# Editing an antibody Fv against a FeoA-like protein

The target was the ferrous iron transporter FeoA-like domain-containing protein from Spirochaetia.

Target sequence: MPLSFAQVGETRKVLSLQGDDMLKQHLLDLGFVAGQTVQIIGNSNQGLILSIKGVRLALNRGLAHRINVA

Starting antibody, with VH and VL each numbered sequentially: VH: EVQLVESGGGLVQPGGSLRLSCATSGYTFSEHIIHWMRQAPGKGLEWVAGISPKYGYTSHNQRFMDRFTISVDKSTSTAYMQMNSLRAEDTAVYYCARVGHDLLGGSRYFTDVWGQGTLVTVSS VL: DIQMTQSPSSLSASVGDRVTITCRASQDISNRLNWYQQKPGKAPKLLIYYASSSQSGVPSRFSGSGSGTDYTLTISSLQPEDFATYYCQQREYGLRTFGQGTKVEIK

Co-folded model of the target and the binder:
């Protein structure tokens, strides 16, 4: 399912990425590789707040929608 | 001739706020991530946060995320860092830096151009 | 978090000496390691990226090597203008961690 549908407090596993090659490379560099766990921390005016590889990210809804998780 | 220029530093009391600016020129602003780093007097470098103007995401060192927020204005090619609830330990030179590109397009590996920094001093 | 350990913390050397600075990561960082030079009162300057690639305009006496967890910056013939502090930085994982720095003093 898209990461944008995950609920606060969940831990999800990355399955795949959607988008052009440039966007996919950016997401891979942030750590969104298949099998990587992601924790959903909350929502803010900056977007969905999550933790991946020890860093906090704020992703807008469109970007979060491009990350498929289990 | 790529340039980044920080401004907005100064003396502030504990609990106060400052907004730092990073004015950029000489390149296509939207195509490069901007990172903020800081260096306390006599100490090493610490990464604070980063922003992609193209994709709109931000990344944060968790230590600062509750107090520091970052943004961009694409129309002026400027990045900003709003610092709130400042503490004495936030005293540092703050740098902005651009992430470079390599031939493979995966250029998130290095910050190739840095500004000269702006000093933030937090003391009573 | 990935810990980055530089060695030595400081050194003194003469003009013309070969200087070697090492950086060890607590886990494999797949060559996503950069070297920066910082002179007093100045912003850091990128020397080496992706472990061994030289940034434009960097003198050929600077070279990077290594893989996995162990990386090295070499200055083949130290010059007076190389007085500075050198930092490694990993870019594979989250915090973009810097080493603690190596201060190079010219005798």
């Amino acid at each position: 399912m898209p990461l944008s549908f995950a609920q606060v407090g969940e831990t999800r596993k990355v399955l795949s990425l959607q988008g052009d090659d440039m966007l996919k490379q950016h997401l891979l560099d942030l750590g969104f590789v298949a099998g990587q766990t992601v924790q959903i921390i909350g929502n803010s005016n900056q977007g969905l707040i999550l933790s991946i590889k020890g860093v906090r990210l704020a992703l807008n809804r469109g970007l979060a929608h491009r990350i498929n998780v289990a | 001739e790529v340039q980044l220029v920080e401004s907005g530093g100064g003396l502030v009391q504990p609990g106060g706020s400052l907004r730092l600016s990073c004015a950029t020129s000489g390149y296509t602003f939207s195509e490069h991530i901007i990172h903020w780093m800081r260096q306390a007097p006599g100490k090493g470098l610490e990464w604070v946060a980063g922003i992609s103007p193209k994709y709109g995401y931000t990344s944060h060192n968790q230590r600062f995320m509750d107090r520091f927020t970052i943004s961009v204005d694409k129309s002026t090619s400027t990045a900003y860092m709003q610092m709130n609830s400042l503490r004495a330990e936030d005293t540092a030179v703050y740098y902005c830096a651009r992430v470079g590109h390599d031939l493979l397009g995966g250029s998130r590996y290095f910050t190739d151009v840095w500004g000269q920094g702006t000093l933030v001093t937090v003391s009573s | 978090d990935i810990q980055m350990t530089q060695s030595p913390s400081s050194l003194s050397a003469s003009v013309g000496d070969r200087v070697t600075i090492t950086c060890r990561a607590s886990q494999d960082i797949s060559n996503r390691l950069n070297w920066y030079q910082q002179k007093p009162g100045k912003a850091p300057k990128l020397l080496i990226y992706y472990a061994s690639s030289s940034q434009s305009g960097v003198p050929s006496r600077f070279s990077g090597s290594g893989s996995g967890t162990d990386y090295t910056l070499t200055i083949s013939s130290l010059q007076p203008e190389d007085f500075a502090t050198y930092y490694c930085q990993q870019r594979e994982y989250g915090l973009r961690t810097f080493g603690q720095g190596t201060k190079v003093e010219i005798k």

All structures and binding changes described here were predicted by computer, and none was measured at the bench.

Trial 1. The first edit was VL glutamate 92 to glutamine, at a residue that formed a salt bridge with target Lys53. The variant scored about level with the start, which remained the working design. Glutamine only brushed target Asp29, while hydrogen bonding to target Asn60 moved from VH Tyr55 to VH Gly56. The salt bridge seemed dispensable.

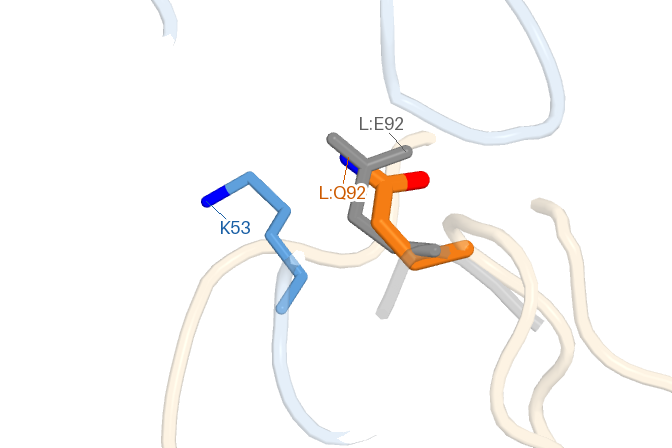
VL glutamate 92 to glutamine beside target Lys53, with the old side chain in gray, the new one in orange and the target in blue. These views use one predicted model apiece and draw its polar contacts as dashes; the text goes by what most predictions agree on, which may be fewer bonds.

Trial 2. VL tyrosine 93 to glycine removed a ring that rested against target Lys53. The calculation had no real preference. Glycine made faint contacts, and VL Arg91 gained a hydrogen bond to the backbone of target Asp29. Either the ring contributed little or the new bond made up for it.

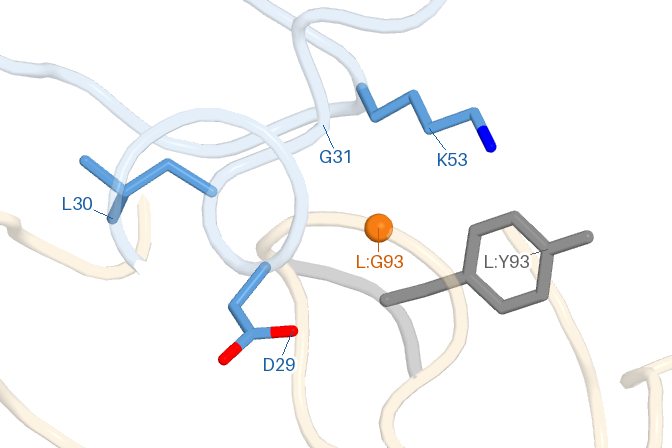
VL tyrosine 93 to glycine, with target Asp29, Leu30, Gly31 and Lys53.

Trial 3. VH arginine 108 to histidine changed a CDR-H3 residue that grazed target Asp29. The result was essentially a tie. Histidine found no stable contact and VH Tyr57 lost its hydrogen bond to target His26, suggesting that neither that bond nor the arginine was essential.

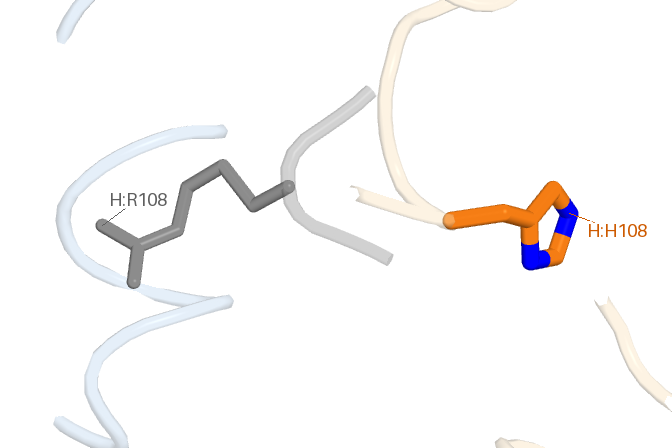
VH arginine 108 to histidine, with the old binder laid onto the new pose and no target residue near enough to draw.

Trial 4. Next came VH tyrosine 57 to glutamine, in CDR-H2. The tyrosine hydrogen-bonded to target His26 and lay against target Leu30, Leu59 and Leu63. This edit was disfavored by the calculation. Glutamine kept only the Leu59 and Leu63 contacts, and the pose shifted. A slim, polar side chain probably covered this leucine patch less well than an aromatic ring.

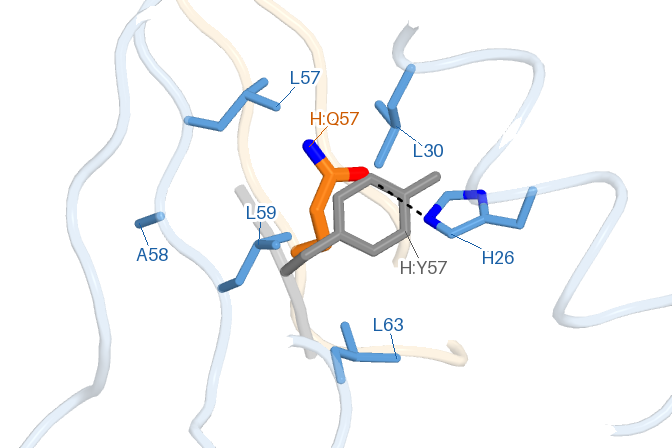
VH tyrosine 57 to glutamine, with target His26, Leu30, Leu59 and Leu63.

Trial 5. VH glycine 56 to arginine was paired with VL tyrosine 93 to alanine. The glycine had lightly touched target Asn60, and the tyrosine had leaned on target Lys53. The pair scored below the working design, although arginine made a backbone hydrogen bond to Asn60 and alanine still reached Lys53. Since trial 2 tolerated losing the tyrosine, the arginine was the likelier cause, but it was not tested alone.

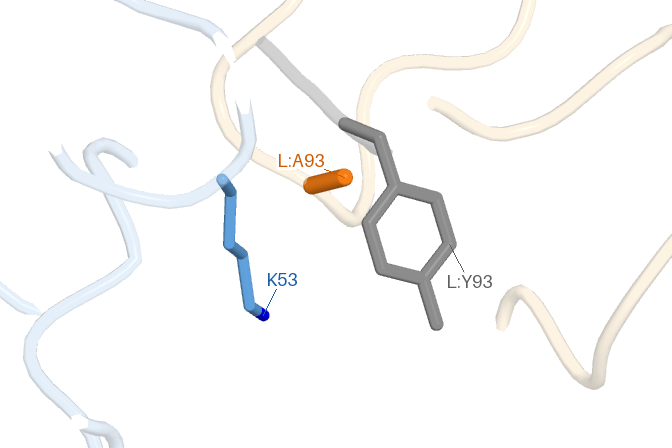
VL tyrosine 93 to alanine, with target Lys53.

Trial 6. VH arginine 108 to glutamate reversed the charge of the residue that skimmed target Asp29. The calculation disfavored it. Glutamate held no lasting contact, and VH Met65 came away from target Ile49 and Arg56. Because histidine had been tolerated here, repulsion from Asp29 was a more plausible reason than the loss of arginine.

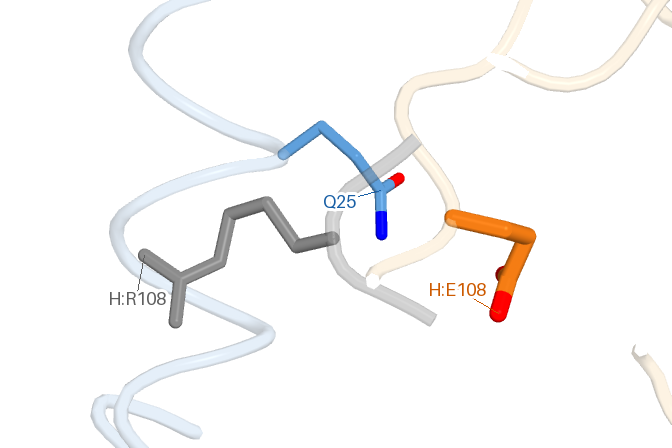
VH arginine 108 to glutamate near target Gln25, with the old binder laid onto the new pose.

Trial 7. This trial combined VH serine 59 to histidine with VL glycine 94 to serine. The original serine sat loosely by target Val55, Arg56 and Leu57, and the glycine by target Lys53 and Val55. The variant scored below the working design. Both new side chains met target Leu30, with VL Ser94 hydrogen-bonding to its backbone, and VL Glu92 lost its salt bridge. Burying polar groups against a greasy surface may have been costly, though neither edit was isolated.

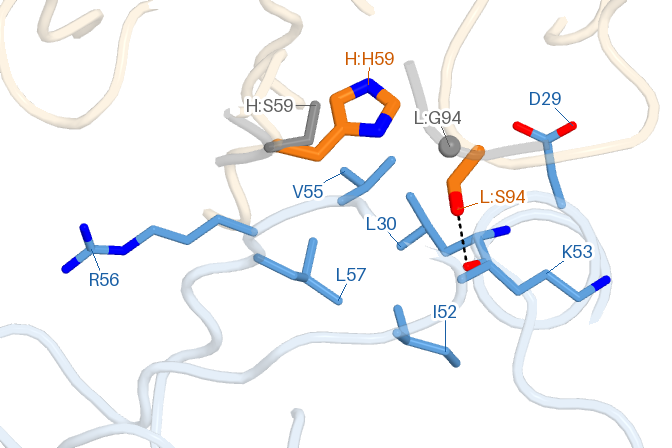
VL glycine 94 to serine and VH serine 59 to histidine, with target Leu30, Lys53, Val55 and Leu57.

Trial 8. VH arginine 108 to glutamine again replaced the side chain at the edge of target Asp29. It made no appreciable difference. Glutamine just reached target His26, consistent with a peripheral position that accepted neutral residues more readily than an acid.

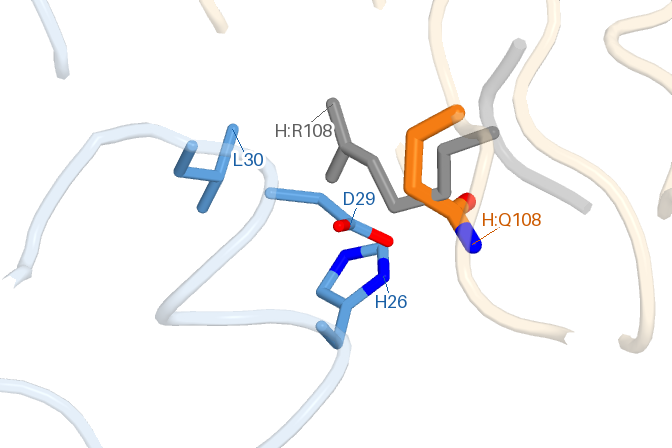
VH arginine 108 to glutamine, with target His26, Asp29 and Leu30.

Trial 9. VH serine 59 to aspartate altered the residue in light contact with target Val55, Arg56 and Leu57. It scored far below the working design. No reliable pose emerged, so there were no contacts to interpret. One possibility was that a charge could not be buried beside the valine and leucine.

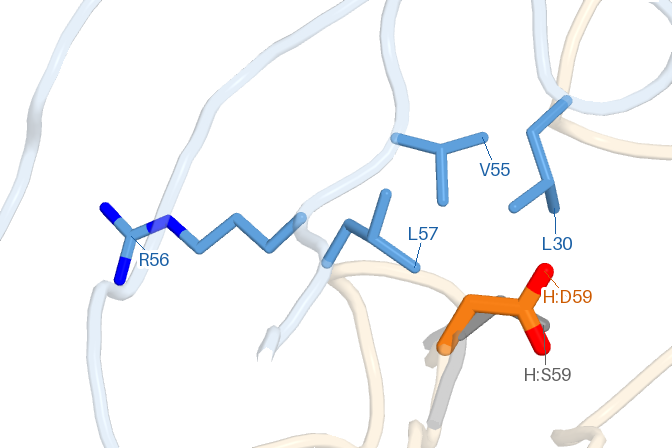
VH serine 59 to aspartate, with target Leu30, Val55, Arg56 and Leu57.

Trial 10. VH glycine 56 to glutamine came with VH serine 59 to isoleucine, replacing residues that brushed target Asn60 and the strand around target Arg56, respectively. Together they scored on a par with the working design. Glutamine made a backbone hydrogen bond to Asn60 and isoleucine settled on target Leu57, but the pose moved, costing contacts at VH Ile33, Trp47 and Tyr55. Gains and losses may have canceled.

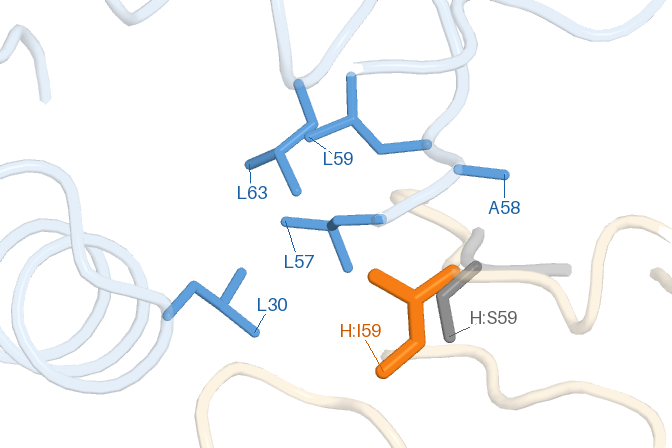
VH serine 59 to isoleucine near target Leu30, Leu57 and Leu59, with the old binder laid onto the new pose.

Trial 11. In CDR-L3, VL glycine 94 to proline replaced a residue that scarcely reached target Lys53 and Val55. The calculation strongly favored it, and it became the working design. Proline nestled against target Leu30, Ile52 and Val55, while VH Gln62 gained hydrogen bonds to target Ser51 and Gly54. The VL Glu92 salt bridge was among the contacts lost. The ring probably filled a hydrophobic gap and stiffened the loop.

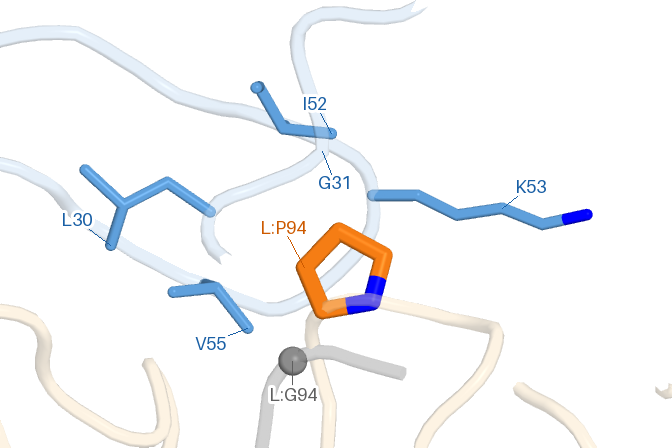
VL glycine 94 to proline, with target Leu30, Gly31, Ile52, Lys53 and Val55.

Trial 12. VL arginine 91 to threonine and VL proline 94 to arginine were made together. Arg91 had formed a salt bridge with target Asp29, and Pro94 had covered target Leu30, Ile52 and Val55. The combination was heavily disfavored and gave no trustworthy pose. Removing the salt bridge, pushing a long charged side chain into a nonpolar patch, or both could have been responsible.

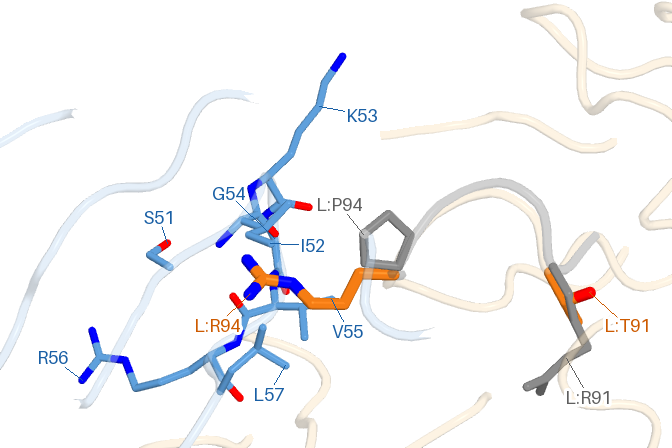
VL proline 94 to arginine and VL arginine 91 to threonine, laid onto the earlier pose beside target Ser51 through Leu57.

Trial 13. VH isoleucine 33 to proline accompanied VH tyrosine 109 to phenylalanine. The old residues lay against target His26 and Asp29, respectively. This variant scored above the working design, and both edits were carried forward. Proline kept the His26 contact, phenylalanine spread across target Gln25, His26 and Asp29, and VH His101 reached target Met22. Dropping the hydroxyl may have let the ring sit closer to the helix, but the credit could not be divided.

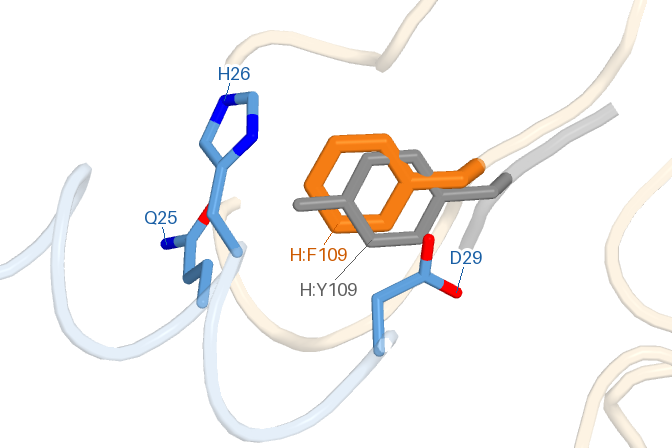
VH tyrosine 109 to phenylalanine, with target Gln25, His26 and Asp29.

Trial 14. The edits were VH histidine 101 to phenylalanine, at a contact with target Met22, and VH glycine 106 to proline, at a glancing contact with target Gln25. They were neither favored nor disfavored. Both new residues touched the same partners as before, apparently adding nothing.

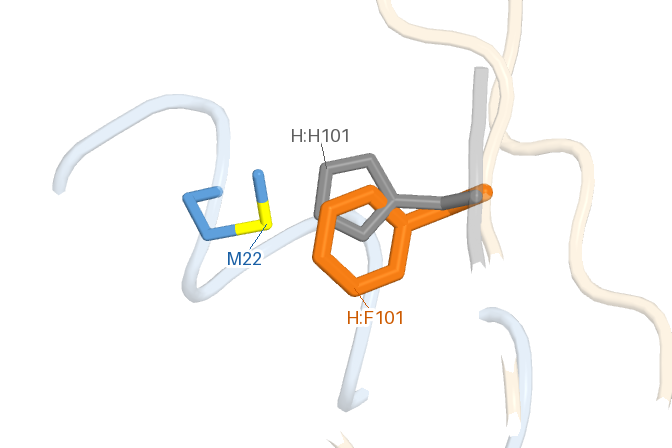
VH histidine 101 to phenylalanine, with target Met22.

Trial 15. VH glycine 106 to proline was then tried alone, on the fringe of target Gln25. It scored about even with the working design. The contact stayed faint, suggesting that proline offered little where its ring had no surface to cover.

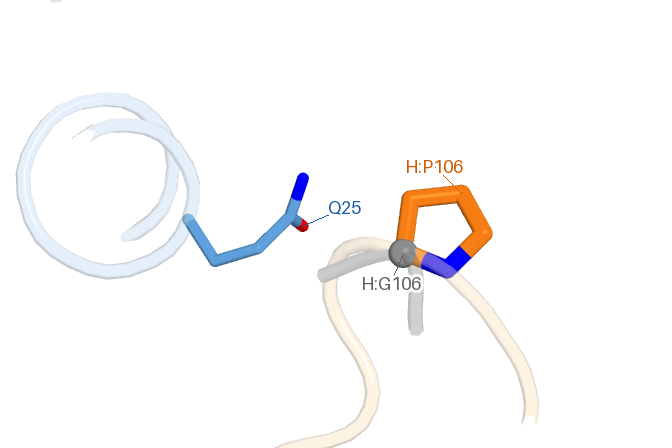
VH glycine 106 to proline, with target Gln25.

Trial 16. VH tyrosine 55 to proline was joined by VH threonine 58 to isoleucine. The tyrosine had rested on target Leu23 and His26 with a backbone hydrogen bond to target Asn60, while the threonine paired backbones with target Ala58. The result fell far below the working design. Both bonds survived, but the ring's packing vanished, as did the hydrogen bond from VH Tyr57 to His26. Lost aromatic cover was a likely cause, though the isoleucine may have contributed.

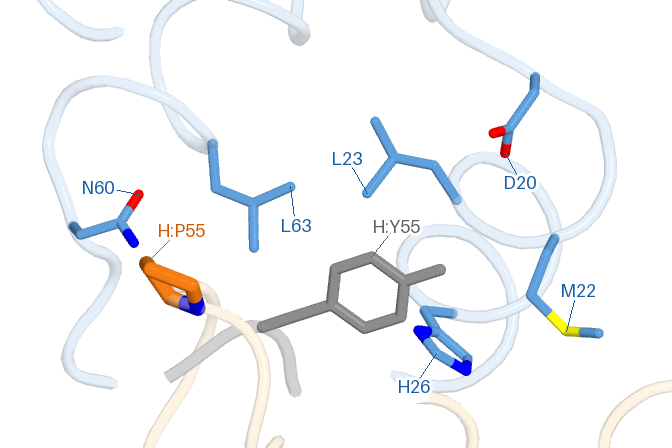
VH tyrosine 55 to proline, with target Leu23, His26, Asn60 and Leu63.

Trial 17. VH serine 107 to glycine was combined with VL serine 54 to leucine. The VH serine grazed target Gln25, Leu28 and Asp29, whereas the VL serine had no consistent partner. The prediction hardly moved, and neither edit was kept. Glycine gained a backbone hydrogen bond to Gln25, perhaps too exposed to matter, and leucine stayed out of the interface.

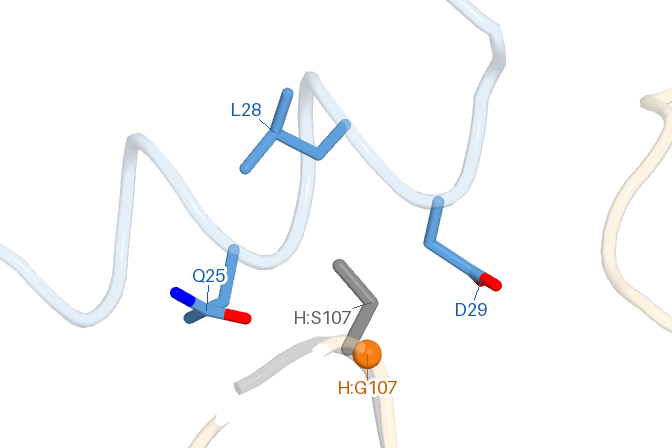
VH serine 107 to glycine, with target Gln25, Leu28 and Asp29.

Trial 18. VH phenylalanine 109 to serine was made alongside VL proline 94 to glycine. The phenylalanine had covered target Gln25, His26 and Asp29, and the proline target Leu30, Gly31, Ile52 and Val55. The calculation strongly disfavored the pair. Both replacements made only slight contact, VH Gln62 lost its hydrogen bonds, and VH His101 left target Met22. Trial 11 pointed to the missing proline as one cause, leaving the serine's share uncertain.

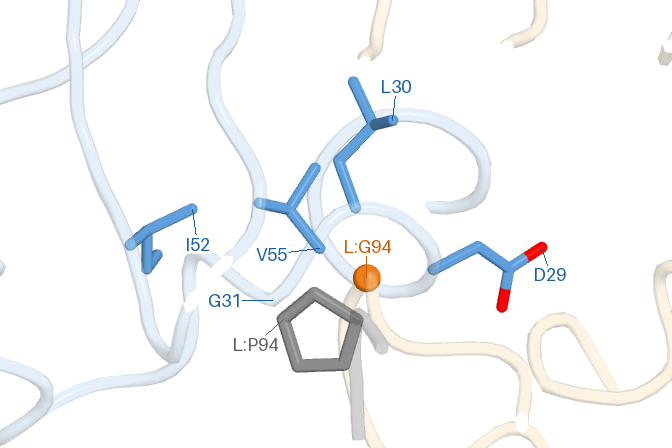
VL proline 94 to glycine, with target Asp29, Leu30, Gly31, Ile52 and Val55.

The best design overall came from trial 13 and carried VL glycine 94 to proline, VH isoleucine 33 to proline and VH tyrosine 109 to phenylalanine. It scored far above the start, with a confidently predicted interface.

Final sequence: VH: EVQLVESGGGLVQPGGSLRLSCATSGYTFSEHPIHWMRQAPGKGLEWVAGISPKYGYTSHNQRFMDRFTISVDKSTSTAYMQMNSLRAEDTAVYYCARVGHDLLGGSRFFTDVWGQGTLVTVSS VL: DIQMTQSPSSLSASVGDRVTITCRASQDISNRLNWYQQKPGKAPKLLIYYASSSQSGVPSRFSGSGSGTDYTLTISSLQPEDFATYYCQQREYPLRTFGQGTKVEIK

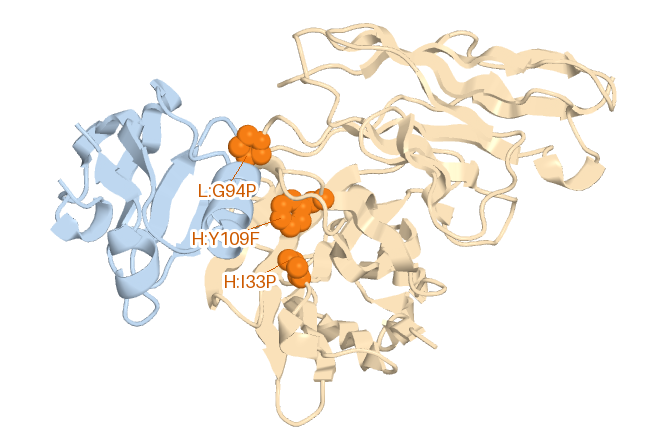
The final complex, with the target in pale blue, the binder in pale orange and side chains that differ from the start as orange spheres.

Against this target, the predictions favored rings laid over nonpolar surface. The clearest case was VL Pro94 on target Leu30, Ile52 and Val55. Aromatic VH Tyr55 and Tyr57 covered target His26 and nearby leucines, while VH Pro33 and Phe109, favored as a pair, lined the same helix.

Polar contacts framed this modeled core. VH Thr58, His60 and Gln62 paired backbones with target Ala58, Arg56 and Gly54. VL Arg91 and Arg96 formed salt bridges with target Asp29, as VH Asp66 did with target Arg56, although none of these binder residues was edited alone. VL positions 92 and 93 and VH positions 101, 106 and 107 tolerated change without benefit.

The predictions argued against acids at VH 59 or 108 and against trading VH Tyr57 for glutamine. With less certainty, because the edits came in pairs, they also favored keeping the rings at VH 55 and 109, and avoiding arginine at VH 56, histidine at VH 59 and polar or charged side chains at VL 94.